# Nanobody design against a Natrinema DUF7344 protein

The binder covered a mostly helical surface of a DUF7344 domain-containing protein from Natrinema, where valines, alanines and a tyrosine formed a hydrophobic patch bordered by arginines and a glutamate. All structures and effects described here came from computational models and were not tested in the laboratory.

Target sequence: MGGDRAELDPFALSSAVDDRPVDDVFRLLASPTARATIVYCHQQPSPAVEELADVIAGVAASADGTIASPADRDRIRIQLYHETLPRLEDMGLLAFDRESGDVTETSIPESILDCLRAVE

Starting nanobody (VHH) sequence: EVQLQASGGGLVQPGGSLRLSCAASGIPILFLRTSWYRQAPGKQREVVATISSVGSLEYQDSVEGRFTISRDMAKNTVYLQMNSLKPEDTAVYFCNAENVANLELEYWGQGTQVTVSS

Backbone model:
């Protein structure tokens, strides 16, 4: 592939995944909370943040051989509300209503699911 | 603690069928990339079938069309339906799961023996 990127197949030679910079996609997928959120929302497209926080805190606790405490759930909820869900929304993967605390829709394209499968 | 319990092996004639089960506890299988591996006597363990956390399926060429991996979220169980069994499918089968939320974490079930013999 020479130096003429304008004539290249976007998916074979692009530094983007469906108009998303590939580095941003993999940086997102490096986050345990982001991966868990993507997986959950793909199956359950409109969860409340509290539902997400409970499930993800439980998964994180089981990885440590522990039981999720209320503090663990609060930490995950804060991360979801202020960091993870806004990042996923900025990337066009879901819609997050900050006032209600709900994911209102999820739309994860196959290209992002392919990247998730590659890192898992 | 996350545990995988594999079961369903047995002795079957060529052309027969078996269904293996991998019951998970301690984590919803939604968060697992689950694979069936097999190890025949004197051979290396090899992956047979995989179901990703988002439901995508992959199969070893030699079993594609004969084996089907699936999952039941309500029972938190992953299955391997094995049809048209051949003597070369004889092996100990293991379920393996990788935690999508914690990629360094991997879990193994106990093996279940499958013997295909005339």
């Amino acid at each position: 592939m020479g130096g003429d990127r304008a004539e290249l197949d976007p998916f074979a030679l692009s530094s983007a995944v469906d108009d998303r910079p590939v580095d941003d996609v993999f940086r997102l997928l490096a986050s345990p909370t982001a991966r868990a959120t993507i997986v959950y929302c793909h199956q359950q497209p409109s969860p409340a943040v509290e539902e997400l926080a409970d499930v993800i805190a439980g998964v994180a606790a089981s990885a440590d051989g522990t039981i999720a405490s209320p503090a663990d759930r609060d930490r995950i909820r804060i991360q979801l509300y202020h960091e993870t869900l806004p990042r996923l929304e900025d990337m066009g993967l879901l819609a997050f209503d900050r006032e209600s605390g709900d994911v209102t829709e999820t739309s994860i394209p196959e290209s992002i699911l392919d990247c998730l499968r590659a890192v898992e | 603690e996350v545990q995988l319990q594999a079961s369903g092996g047995g002795l079957v004639q060529p052309g027969g069928s078996l269904r293996l089960s991998c019951a998970a506890s301690g984590i919803p299988i939604l968060f697992l990339r689950t694979s069936w591996y097999r190890q025949a006597p004197g051979k290396q363990r090899e992956v047979v079938a995989t179901i990703s956390s988002v439901g995508s399926l992959e199969y070893q060429d030699s079993v594609e069309g004969r084996f089907t991996i699936s999952r039941d979220m309500a029972k938190n169980t992953v299955y391997l339906q094995m049809n048209s069994l051949k003597p070369e499918d004889t092996a100990v089968y293991f379920c393996n799961a990788e935690n999508v939320a914690n990629l360094e974490l991997e879990y193994w079930g106990q093996g279940t023996q499958v013997t295909v013999s005339s």

Residues are numbered sequentially along each chain, without an antibody numbering scheme. Every substitution was in the nanobody, and each design was built on and compared with the incumbent, the best design up to that point.

## The CDR1 patch and the E120 edge

F31L changed a CDR1 phenylalanine that lay against target A36, V39, Y40, V55 and V59. It was predicted to weaken binding greatly. Leucine still reached A36, V39 and V59 but not Y40 or V55, suggesting that it was too small to fill the patch.

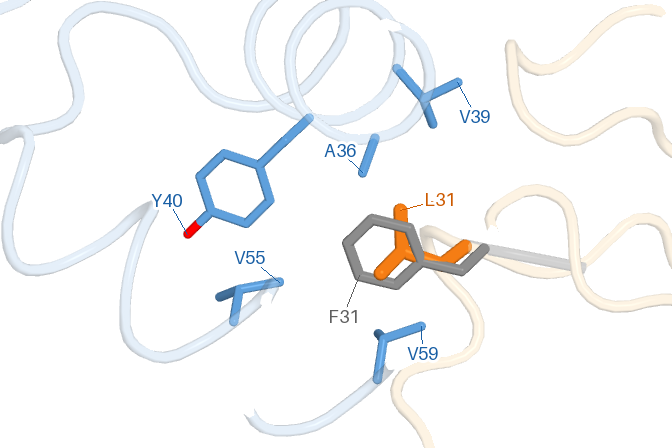
F31L beside target A36, V39, Y40, V55 and V59, with the old side chain gray, the new one orange and target residues blue. In every panel, a dashed line is a polar contact in that particular model; a bond that most other predictions lack is treated as absent in the text.

The next design combined R33Y, S52Q and L103F. Of the old residues, R33 (CDR1) touched target E120, S52 (CDR2) touched R117, and L103 (CDR3) lay against R35 and E120. The design ranked far lower. The model could not place the binder reliably, so the loss could not be traced to any one substitution.

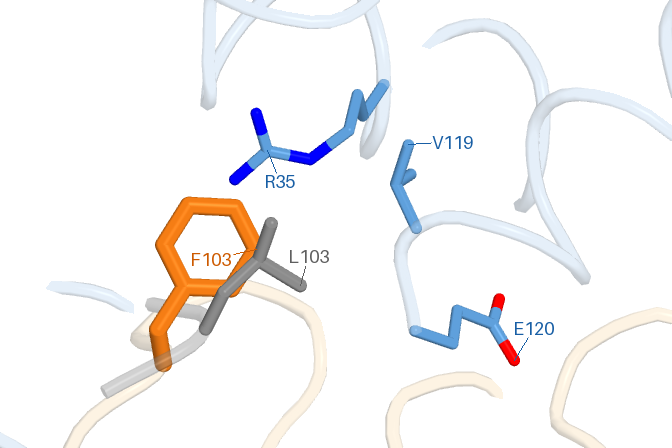
L103F with target R35, V119 and E120.

L30I altered a CDR1 leucine resting on target V39, Y40 and Q43. This was predicted to stabilize the complex, and the design became the incumbent. Isoleucine traded V39 for Q44, while the binder's R71 and the backbone of S53 gained hydrogen bonds to target Q43. A small shift in seating may have been responsible.

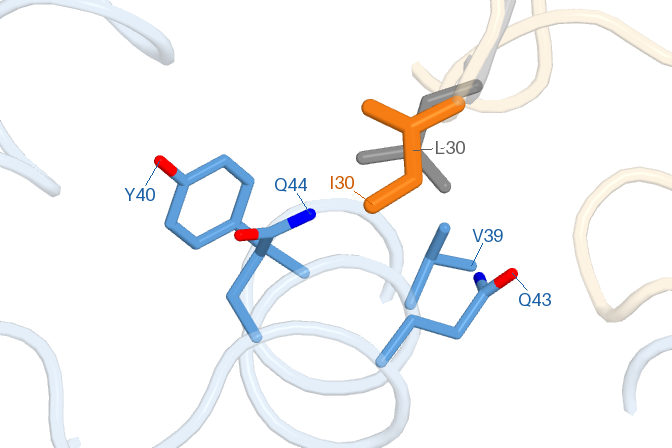
L30I with target V39, Y40, Q43 and Q44.

## CDR2 and the flanking loops

S53Q replaced a CDR2 serine that touched target V39, hydrogen-bonded to E120 through both side chain and backbone, and bonded to Q43 through its backbone. The design was less likely to bind, by the model. Glutamine lost the bonds to E120, which now formed a salt bridge with the binder's R33 but also sat near the like-charged E98. The longer side chain probably fitted less well than a short hydroxyl.

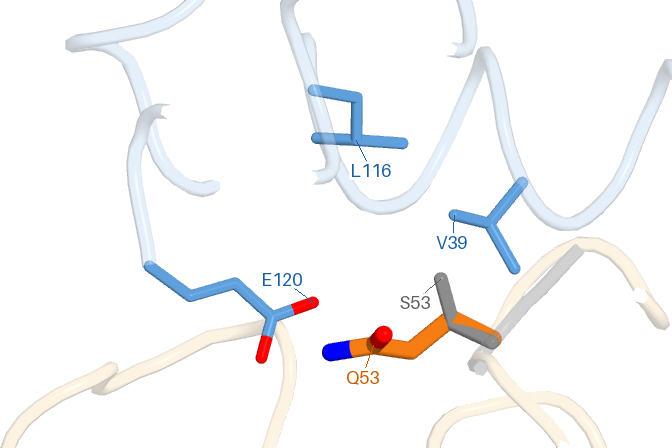
S53Q with target V39, L116 and E120.

S52E and N99Y came together, changing the serine against target R117 and a CDR3 asparagine that only grazed V59 and S62. The pair ranked much lower. No dependable binding geometry emerged, leaving the cause unresolved.

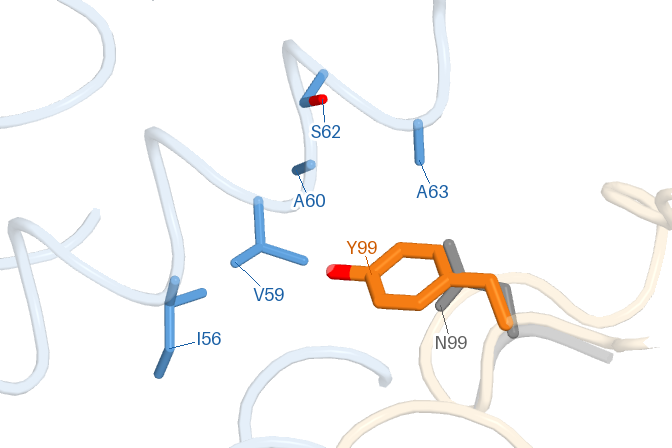
N99Y with target I56, V59, A60, S62 and A63.

S53T was paired with L105V. The serine sat among target V39, Q43 and E120, and the CDR3 leucine touched A63. Together they were predicted to strengthen binding, and both were carried forward. Threonine kept the side-chain hydrogen bond to E120 and added packing against it, plausibly through its extra methyl group. Valine still touched A63, and the binder's N99 and G26 gained hydrogen bonds to target V59 and S62, respectively. Either substitution could have contributed.

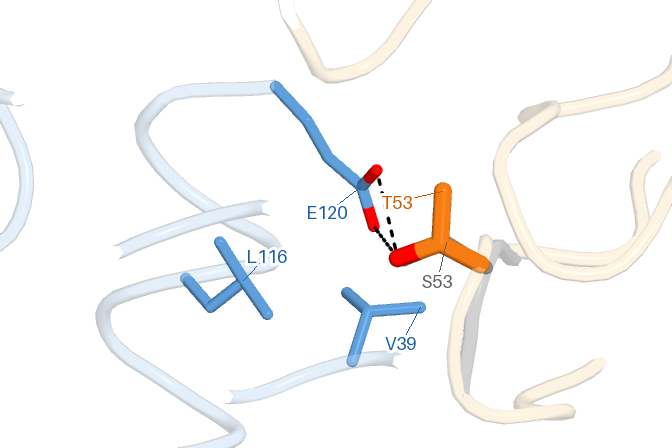
S53T with target V39, L116 and E120.

F31H, V54L and Y107F spanned all three loops. F31 had covered target A36, Y40, V55 and V59, V54 had touched H42 and R117, and Y107 had hydrogen-bonded to the backbone of S62. The combination was predicted to destabilize the complex severely. Histidine bonded to the A36 backbone but missed V55, leucine moved to V39 and L113, and phenylalanine lacked the hydroxyl that had bonded to S62. A more polar ring on the hydrophobic patch was one of several possible costs.

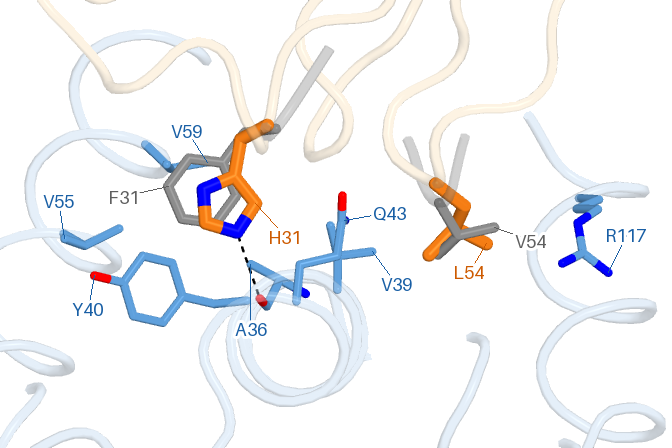
F31H and V54L with target A36, V39, Y40, Q43, V55, V59 and R117.

## CDR3 and the surface around R35

R33Y, L103I and Y107N changed residues that met target E120, the R35 and E120 pair, and the S62 backbone, respectively. By the model, this design was far less likely to bind. Tyrosine stayed against E120, but isoleucine moved to A63 and asparagine made no lasting contact. The binder's N99 and A101 also lost their hold on target V59, suggesting that CDR3 had been displaced.

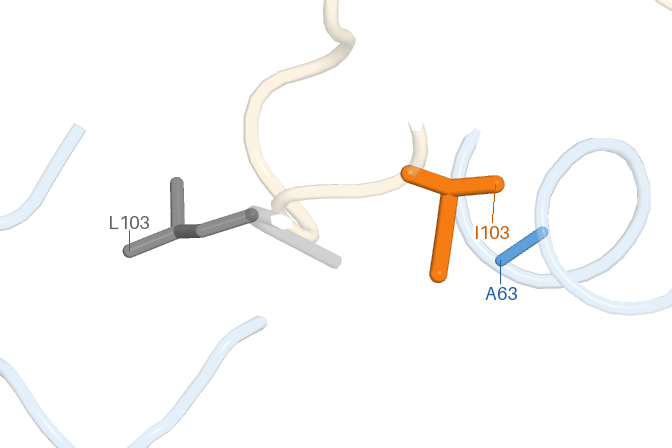
L103I with target A63, with the old binder laid onto the new pose.

In the design with N99H and A101V, the old asparagine had bonded to the backbone of target V59 and touched A63, while the alanine had rested on V59. It ranked lower. Histidine added hydrogen bonds to S62 and A63, and valine reached R35 and A60, but the binder's G26 and I27 lost their contacts with target S62 and V59. The bulkier CDR3 may have gained its contacts at CDR1's expense.

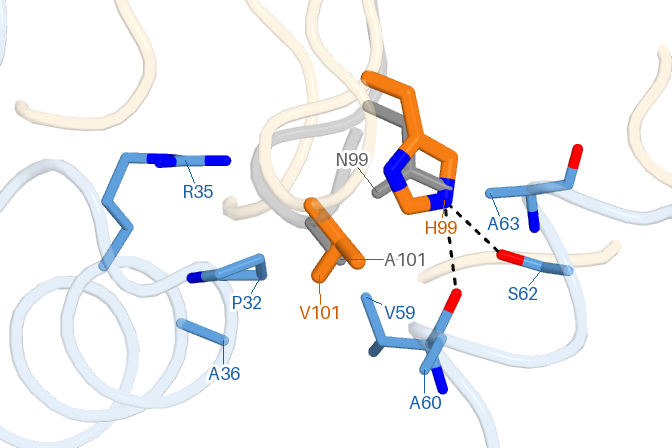
N99H and A101V with target P32, R35, A36, V59, A60, S62 and A63.

A101G, N102D and L103R rewrote three consecutive residues. A101 had touched target V59, N102 had brushed R35 and A63, and L103 had lain against R35 and E120. Predicted binding weakened sharply. Glycine gave up V59 while bonding to R35 through its backbone, and aspartate stayed peripheral. Arginine bonded to the V119 backbone and kept E120 but left R35. Lost nonpolar packing may have outweighed the new bonds.

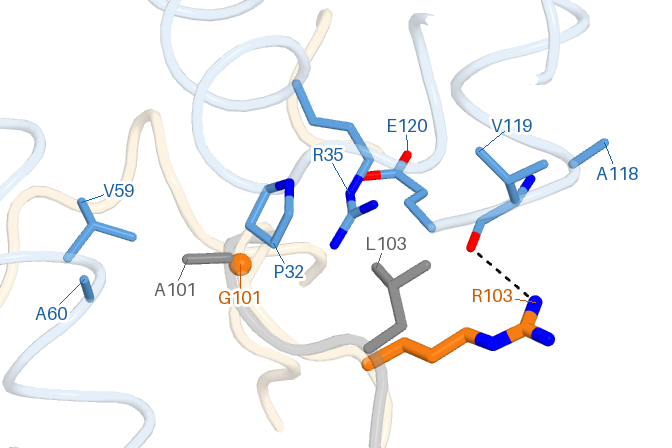
L103R and A101G with target P32, R35, V59, A60, A118, V119 and E120.

I30L was combined with V100I. The isoleucine had touched target Y40 and Q43, and the valine had contacted R35 and A36, with a backbone hydrogen bond to R35. The ranking was essentially unchanged, so the incumbent stayed. L30 regained V39 and I100 additionally reached E120, gains perhaps offset by the loss of the binder's hydrogen bonds to Q43.

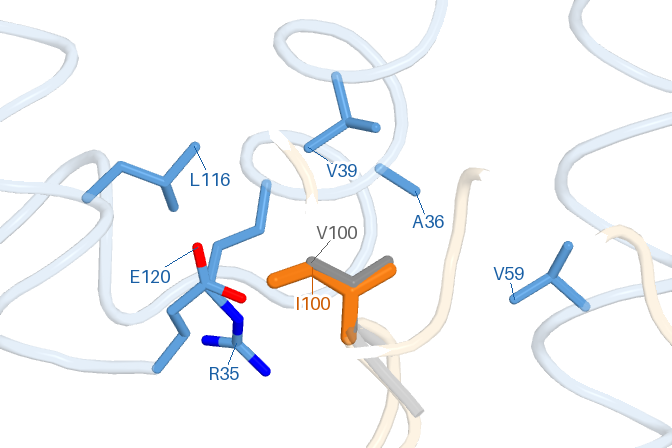
V100I with target R35, A36, V39, V59, L116 and E120.

F31W and V100E changed the phenylalanine on the target's hydrophobic patch and the valine against R35 and A36. A large destabilization of the complex was predicted. The model found no trustworthy arrangement of the two chains. An oversized ring or a charge in a nonpolar spot could each have been the cause.

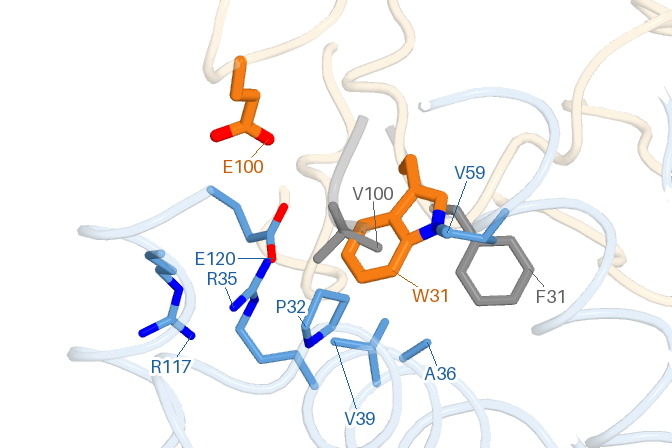
F31W and V100E with target P32, R35, A36, V39, V59, R117 and E120.

L103D, made alone, replaced the leucine against target R35 and E120. It left the nanobody much less likely to bind, by the model. Aspartate lost R35 and only skimmed V119 and E120. It probably gave up packing against the nonpolar stems of R35 and E120 while bringing a negative charge near the glutamate.

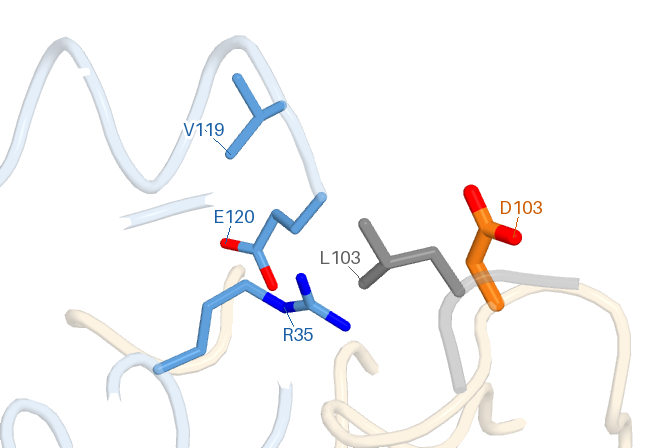
L103D with target R35, V119 and E120.

## CDR2 and CDR1 around V39

S52T and T53S swapped the serine touching target R117 with the threonine that lay against V39 and E120. The swap was predicted to weaken binding. T52 still touched R117, and S53 kept its hydrogen bonds but no longer packed against E120. This was consistent with a useful methyl group at position 53, although S52T could also have mattered.

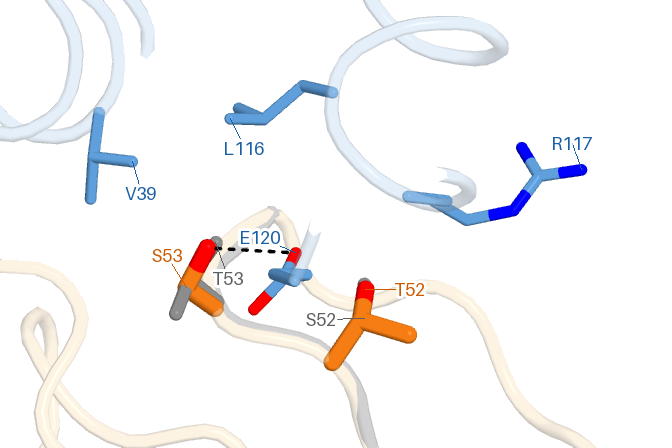
T53S and S52T with target V39, L116, R117 and E120.

T53I and V100I replaced the threonine hydrogen-bonded to target E120 and the valine against R35 and A36. This design ranked far below the incumbent. I53 still touched V39 and E120 but could bond only through its backbone, I100 shifted from A36 to V39, and the binder's S56 lost its bond to target R117. Because V100I had been tolerated earlier, the missing hydroxyl at position 53 was the likelier cause.

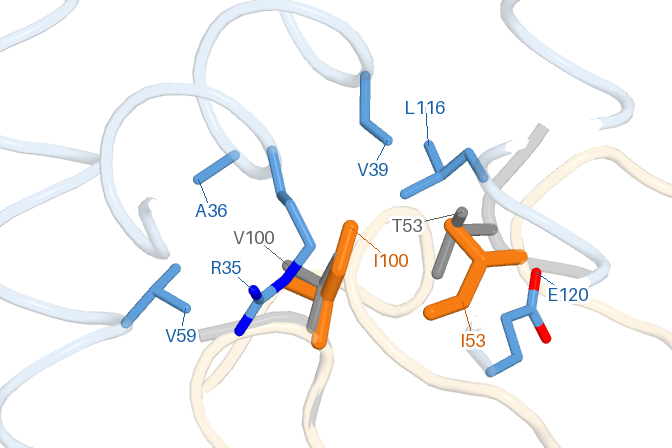
V100I and T53I with target R35, A36, V39, V59, L116 and E120.

I30L was then made alone, at the isoleucine touching target Y40 and Q43. Predicted binding stayed about the same, and the incumbent was retained. L30 and F31 both picked up V39, while T53 and R71 lost their bonds to Q43. The earlier advantage of isoleucine therefore seemed to depend on the surrounding sequence.

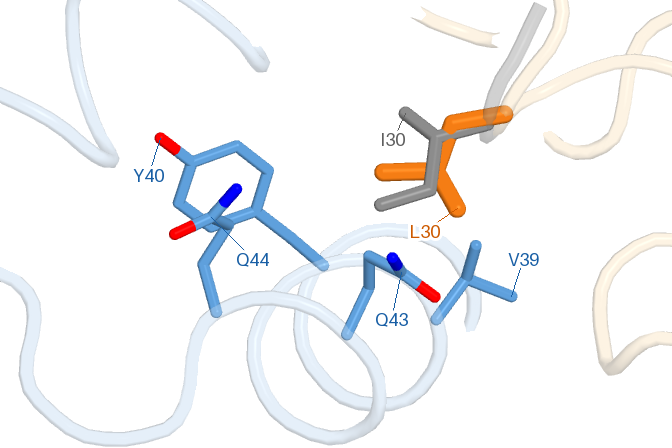
I30L with target V39, Y40, Q43 and Q44.

I29V, I30L and S56G were made together. I29 had no persistent target contact, I30 touched Y40 and Q43, and S56 in CDR2 lay against R117 and hydrogen-bonded to it. The design was predicted to stabilize the complex and became the incumbent. V29 stayed off the target, L30 regained V39, and glycine nearly let go of R117. Nearby, the binder's S52 gained a hydrogen bond to target E120 and V54 reached V39. Since I30L alone had been neutral, the gain probably involved I29V or S56G, perhaps through a resettling of CDR2.

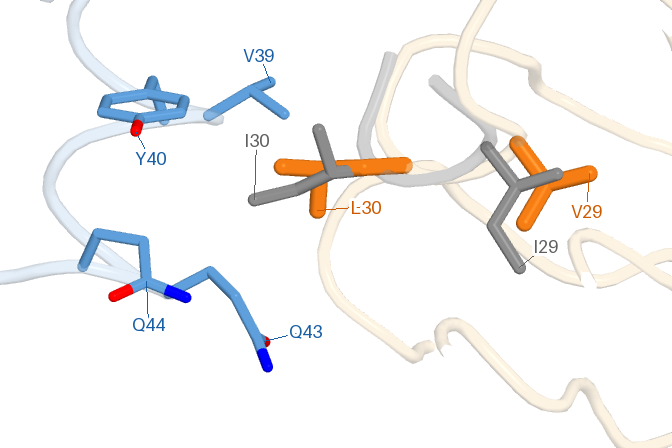
I30L and I29V with target V39, Y40, Q43 and Q44.

## The whole interface

That last design was the best overall. It differed from the start by I29V, S53T, S56G and L105V, ranked far higher, and had a confidently modelled interface.

Final nanobody sequence: EVQLQASGGGLVQPGGSLRLSCAASGIPVLFLRTSWYRQAPGKQREVVATISTVGGLEYQDSVEGRFTISRDMAKNTVYLQMNSLKPEDTAVYFCNAENVANLEVEYWGQGTQVTVSS

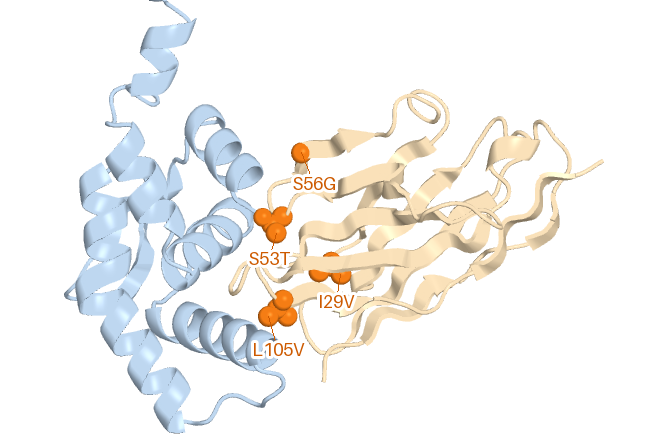
The final complex, with the target pale blue, the binder pale orange and side chains that differ from the start as orange spheres.

The predictions favored phenylalanine at binder position 31, covering target A36, V39, Y40, V55 and V59, with leucine or isoleucine beside it at 30. Near target E120 they favored short hydroxyl side chains, serine at 52 and threonine at 53. V54 supplied neighboring hydrophobic contact, and the side-chain bond from position 56 to target R117 appeared dispensable.

In CDR3 they favored leucine at 103 against target R35 and E120, valine at 100, and compact residues at 99, 101 and 105 along V59 and A63. Y107 offered a hydroxyl to the target S62 backbone, although its value was never isolated.

The clearest changes to avoid, by the model, were shrinking F31 to leucine, lengthening position 53 to glutamine and placing an acid at 103. Removing the hydroxyl at 53 or enlarging positions 52 and 99 also looked unfavorable, though these were seen only in combinations.